Our target is the eukaryotic large ribosomal subunit protein eL22z: MSRGGAAVAKGKKKGVSFTIDCSKPVDDKIMEIASLEKFLQERIKVGGKAGALGDSVTITREKSKITVTADGQFSKRYLKYLTKKYLKKHNVRDWLRVIAANKDRNLYELRYFNIAENEGEEED

Our starting binder is a nanobody: QVQLVESGGALVQPGGSLRLSCAASGFTISYGLFRWYRQAPGKEREWVAGMLVIIGRTSYEDSVKGRFTISRDDARNTVYLQMNSLKPEDTAVYYCNVLVGGDYWGQGTQVTVSS

In silico complex, binder last:
């Protein structure tokens, strides 16, 4: 209804972008990148309504990476949550973790579980 | 082109053992995520066991852990589910599944645990 009292405010609005790197499971053919992209398009809520992204959220795909760009209404934690839901729905959650990348605050990676990760997940 | 054919389902007494086979064609089982599912009458299909071939990682649903073992024979292009200490609640149609560029299913094989 309101266009926002600041429609003509203060220069350009800076969005946030978060990326999921799915290279490992995609290269190993246990995941299709388009499947995750579609899931995110259908499940991300804007104004409480899933699937109505409009201009507020843009999902782009480059090779095996998906980037979600949003006007500040979208948290990195929400992306992790949705990605975990996707992995559970497709019955791959036991083999894949959503891990924050050490050198890039806006990047998640899908990595495989192993014995050391199980110990690290609870004890490291 | 990818095909999975289950076999080995049978009637077996409680406490017994059975080995299911999942013969694959149209691809080599040297990679992929192989899974077994089961569906009891009136219930939803549920995951039982899985094996991610490239890292050798297996995982099992809690109620079958220690009793069921997933394995493979590359020469026969076949994945197995060894089921030991069978219980009446293991009665179901068992399905083989693989993720390998897509999600593929077999036709199912009936396992019945009853005296």

We number residues sequentially along each chain, without an antibody scheme. The site on the target is mostly loop: Lys29, Ile30, Asn91, Val92, Asp94, Trp95, Phe113, Asn114, Ile115 and Glu117. Helices contribute Asp28 and His90, and a strand contributes Tyr112.

Every structure and binding outcome here is a computer prediction, not a measurement. Each trial mutates the best design so far, which we call the template.

## Trial 1: L52F

We begin in the binder's CDR2, replacing Leu52 with phenylalanine. The starting design has no reliable placement on the target, so its contacts are unknown. The binder with L52F is predicted to underperform the template. It cannot be placed either, leaving the reason open.

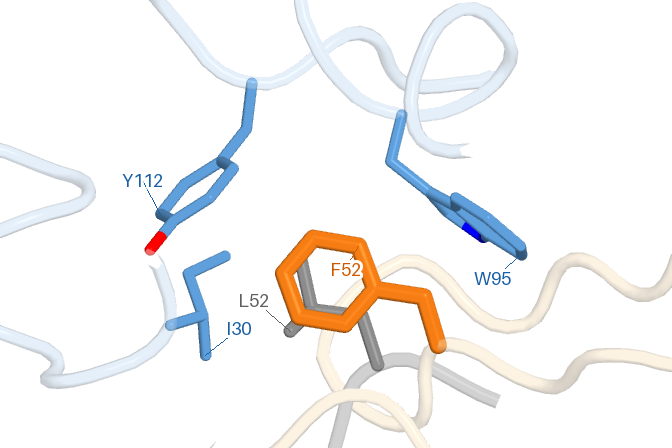
L52F, with the old side chain in gray, the new in orange, and target residues Ile30, Trp95 and Tyr112 in blue. Dashes in these pictures mark polar contacts in a single prediction; the text follows the consensus of the predictions, so the two can differ.

## Trial 2: R57H

Also in CDR2, Arg57, whose partners are unknown, becomes the shorter histidine. The R57H variant roughly keeps its predicted affinity. Its placement remains uncertain, and we keep arginine.

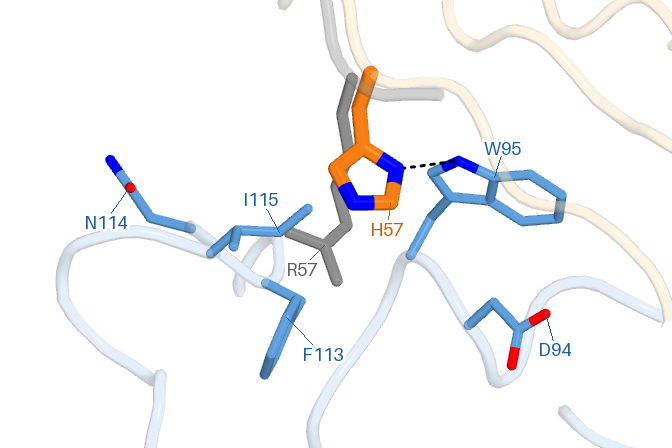
R57H, with target residues Asp94, Trp95 and Phe113.

## Trial 3: G32S

In CDR1, Gly32, with no known contacts, gains a small polar side chain. With G32S, predicted binding is down against the template. We have no dependable contacts to explain why.

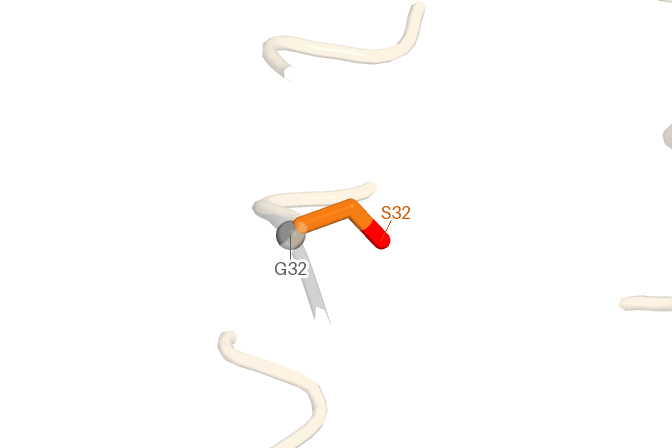
G32S, with the old binder laid onto the new pose and no target residue near enough to draw.

## Trial 4: R35G+L52V+I54P

Now CDR1 loses the Arg35 side chain, while in CDR2 Leu52 shrinks and Ile54 becomes proline. This variant performs worse than the template in the prediction. Neither has a settled pose, and we cannot single out a mutation.

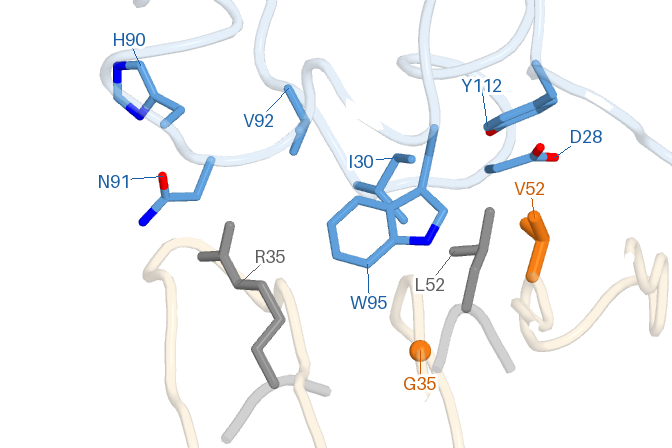
L52V and R35G, with target residues including Ile30, His90, Trp95 and Tyr112.

## Trial 5: L33F

Leu33 in CDR1, again without known partners, becomes aromatic. The binder with L33F is expected to bind less well than the template. No trustworthy pose emerges to suggest a cause.

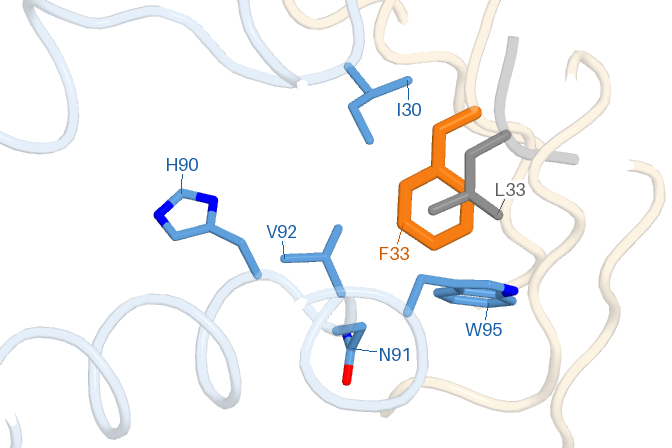
L33F, with target residues Ile30, Val92 and Trp95.

## Trial 6: V53P+L99R+V100W

We put proline at Val53 in CDR2, and arginine and tryptophan at Leu99 and Val100 in CDR3. None of the old residues has established contacts. This variant gains greatly in predicted affinity and becomes the template.

Now we have a pose to read. The binder's Arg99 rests against target Ile30, and Trp100 against target Lys29, while Pro53 makes no lasting contact. The larger CDR3 side chains may supply packing surface, and proline may shape CDR2, but we cannot divide the credit.

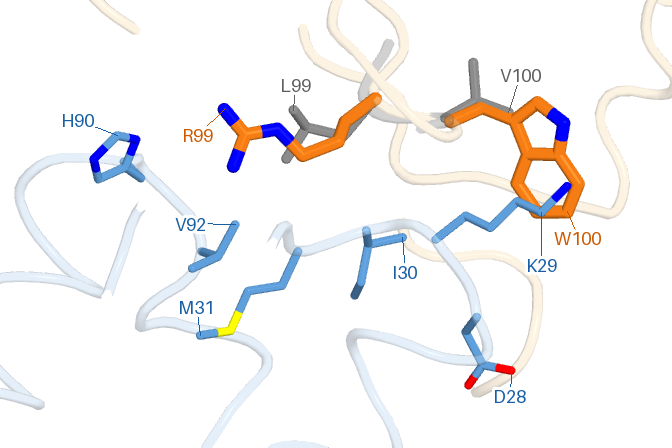
L99R and V100W, with target residues including Lys29, Ile30 and His90.

## Trial 7: R57L

Leucine replaces Arg57, which in this template hydrogen-bonds to the backbone of target Asp94 and lies against Trp95 and Phe113. With R57L, computed binding falls far below the template's.

Leucine keeps the aromatic contacts and a bond from its own backbone to Trp95. The Asp94 bond disappears, however, and binder Ile54 leaves target Asp28. Nonpolar packing alone appears insufficient here.

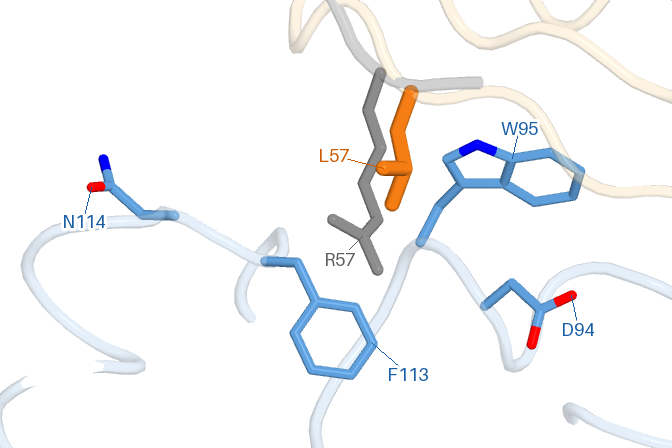
R57L, with target residues Asp94, Trp95, Phe113 and Asn114.

## Trial 8: I55T

Ile55 in CDR2 sits against target Tyr112, and we make it threonine. The I55T variant is predicted to perform better than the template, so we carry it forward.

Thr55 still meets Tyr112. Binder Arg57 now touches target Ile115 and hydrogen-bonds to the backbones of Asn114 and Glu117, although binder Leu52 and Ile54 lose contact with Ile30 and Tyr112, respectively. The smaller residue may let CDR2 settle where arginine can donate more bonds.

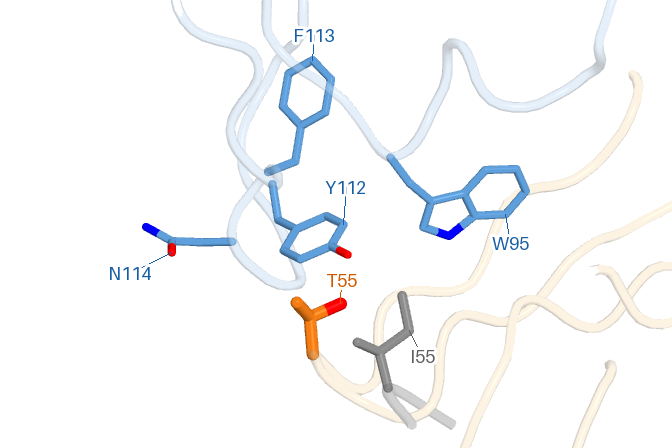
I55T, with target residues Trp95, Tyr112, Phe113 and Asn114.

## Trial 9: G32A+R99I+W100P

Here we change binder Gly32, which grazes target Ile30, together with Arg99 and Trp100, which rest on Ile30 and Lys29. This binder is predicted to underperform the template by a wide margin.

It no longer has a reliable pose. Removing both large CDR3 side chains is a plausible cause, though the alanine may contribute.

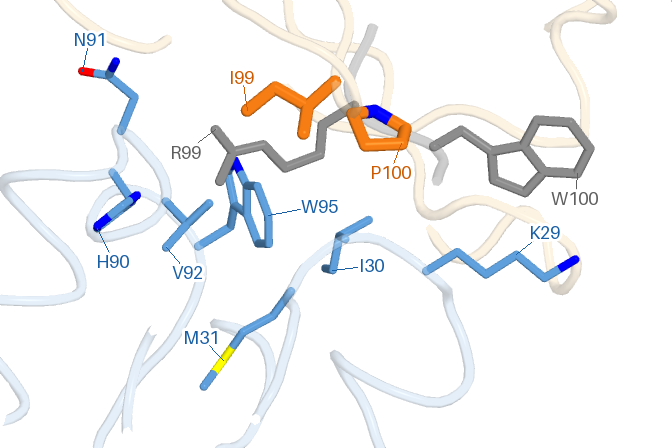
R99I and W100P, with target residues including Lys29, Ile30 and His90.

## Trial 10: L52Y+W100P+G102P

Tyrosine replaces Leu52, which contacts target Trp95 and Tyr112. In CDR3, prolines replace Trp100, lying on target Lys29, and Gly102, brushing target Glu32. The variant suffers a large loss of predicted affinity.

Its placement becomes uncertain. The prolines could distort CDR3, or tyrosine could crowd the target's aromatic rings.

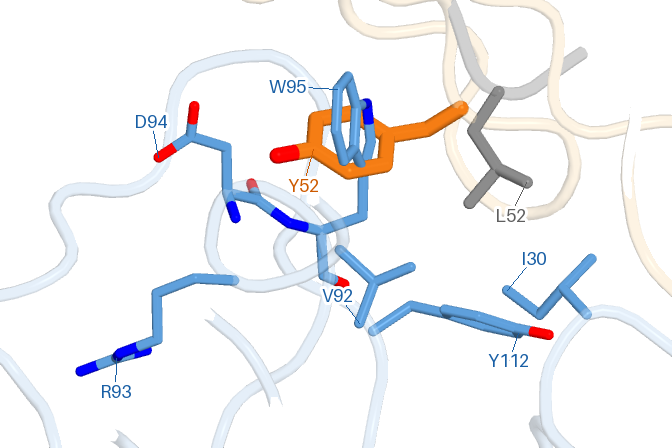
L52Y laid onto the earlier design's pose, with target residues including Ile30, Trp95 and Tyr112.

## Trial 11: T55S

Thr55 leans on target Tyr112, and changing it to serine removes a methyl group. With T55S, modelled binding is sharply down against the template.

No dependable pose remains. Since serine keeps the hydroxyl, the methyl probably matters, for packing or loop shape. Isoleucine, which also supports a pose, shares threonine's branch at the beta carbon.

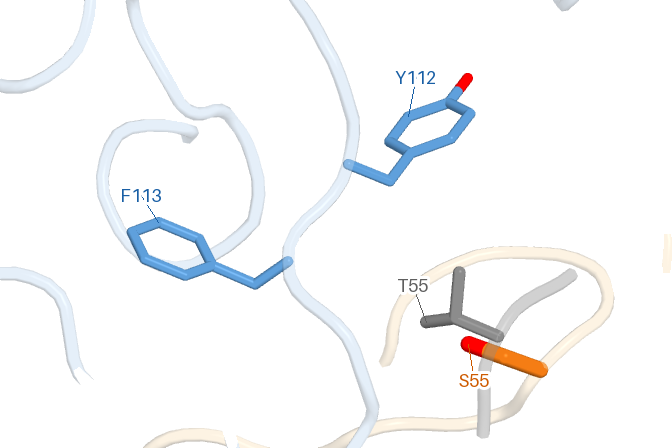
T55S laid onto the earlier design's pose, with target residues Tyr112 and Phe113.

## Trial 12: F34Y

Phe34 in CDR1 has no consistent target contact, and we add a hydroxyl. The F34Y variant performs about on par with the template in the prediction.

Tyrosine also stays off the target, which likely explains the indifference. Binder Arg57 loses its contact with target Ile115 at little apparent cost. We keep phenylalanine.

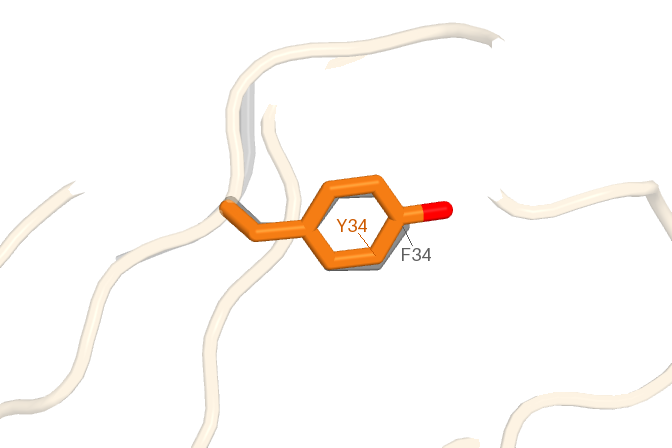
F34Y, with no target residue near enough to draw.

## Trial 13: R35S

Arg35 in CDR1 hydrogen-bonds to the backbone of target His90, and we shorten it to serine. The binder with R35S is predicted to outbind the template, and takes its place.

Ser35 makes no stable contact, but binder Arg99 takes over the His90 bond. Perhaps removing one arginine relieves crowding or repulsion for the other. The gain comes despite binder Leu33 leaving target Val92, and binder Trp47 leaving Asn91 and Trp95.

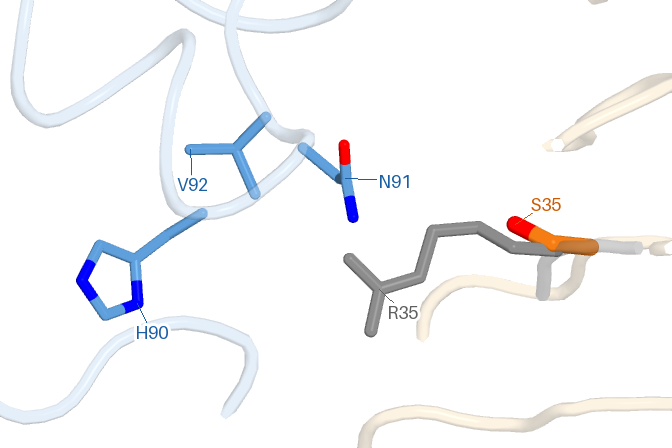
R35S, with target residues His90, Asn91 and Val92.

## Trial 14: G32I+M51I+T55L

Isoleucines replace Gly32 and CDR2's Met51, which only skim target Ile30 and Trp95, respectively. Leucine replaces Thr55 beside target Tyr112. This variant loses a great deal of computed affinity.

Leu55 reaches both Trp95 and Tyr112, and binder Trp47 regains Asn91, but binder Ile54 loses Asp28. Ile32 makes no lasting contact, and Ile51 remains marginal. Losing glycine's flexibility or threonine's branching may reshape the loops, though the contacts do not settle it.

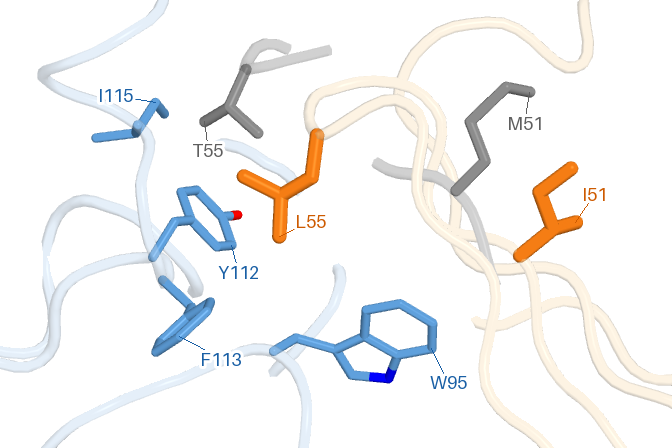
T55L and M51I, with target residues Trp95, Tyr112, Phe113 and Ile115.

## Trial 15: I54Y+R57P+W100D

We mutate Ile54, on target Asp28; Trp100, on target Lys29; and Arg57, which bonds to the target backbone and lies against Trp95 and Phe113. Predicted binding drops far below the template's.

The variant cannot be placed reliably. Proline cannot donate arginine's hydrogen bonds, and aspartate lacks tryptophan's broad surface. Either change, or the bulkier Tyr54, could be responsible.

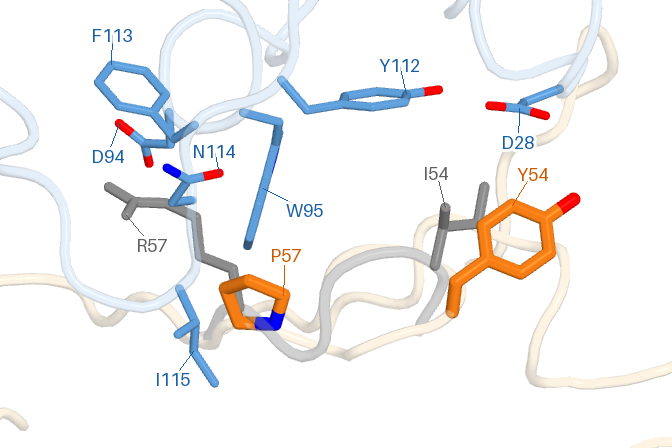
R57P and I54Y laid onto the earlier design's pose, with target residues including Asp28, Asp94, Trp95 and Phe113.

## Trial 16: M51I+R57Y+S59P

Within CDR2, we change Met51, at the edge of target Trp95; Arg57, with its bonds to the target backbone; and Ser59, which hydrogen-bonds to target Asp94 and touches Trp95. This variant is predicted to perform far worse than the template.

Tyr57 and Pro59 both contact Asp94 and Trp95, and Tyr57's backbone bonds to Trp95. Binder Trp47 and Leu52 regain Asn91 and Ile30. Yet the arginine and serine hydrogen bonds are gone, which probably outweighs these additions.

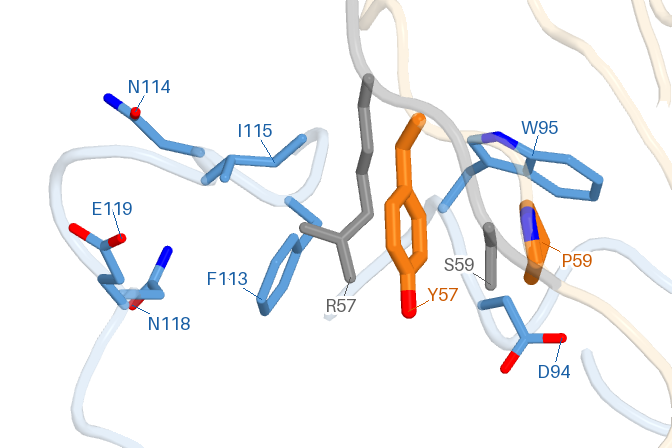
R57Y and S59P, with target residues including Asp94, Trp95, Phe113 and Asn114.

## What this target wants

Our best design carries R35S+V53P+I55T+L99R+V100W: QVQLVESGGALVQPGGSLRLSCAASGFTISYGLFSWYRQAPGKEREWVAGMLPITGRTSYEDSVKGRFTISRDDARNTVYLQMNSLKPEDTAVYYCNVRWGGDYWGQGTQVTVSS

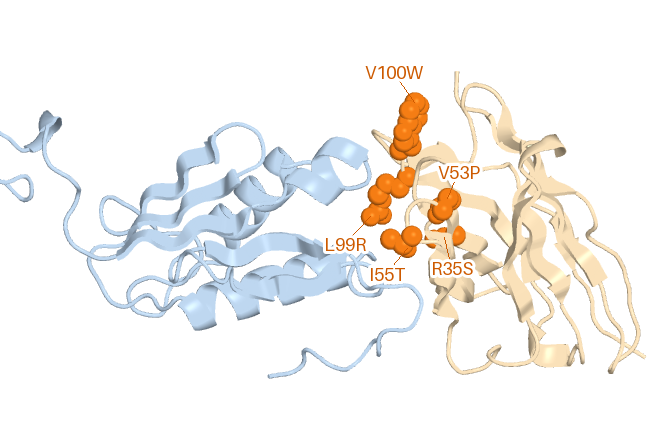
The final complex, with the target pale blue, the binder pale orange, and side chains that differ from the start as orange spheres.

This design is predicted to bind far better than the start, although its interface is only moderately certain.

In CDR2, the predictions favor Arg57, which combines packing against target Trp95 and Phe113 with hydrogen bonds to the backbones of Asp94, Asn114 and Glu117. They favor a small, beta-branched threonine at binder position 55, against Tyr112. Around these, the binder's aliphatic Leu52 meets Trp95 and Tyr112, its Ile54 meets Asp28, and its polar Ser59 bonds to Asp94.

In CDR3, they favor the long Arg99, reaching target Ile30 and His90, and the broad Trp100 on Lys29, though neither is tested alone. A small residue at binder position 35 seems to leave room for Arg99. The binder's Gly101 adds a backbone bond to Lys29, its Leu33 covers Ile30 and Trp95, and its framework Tyr37 bonds to Asn91.

The predictions argue against trading Arg57's hydrogen bonds for packing alone, trimming Thr55 to serine, and combining mutations that strip CDR3 of its large side chains.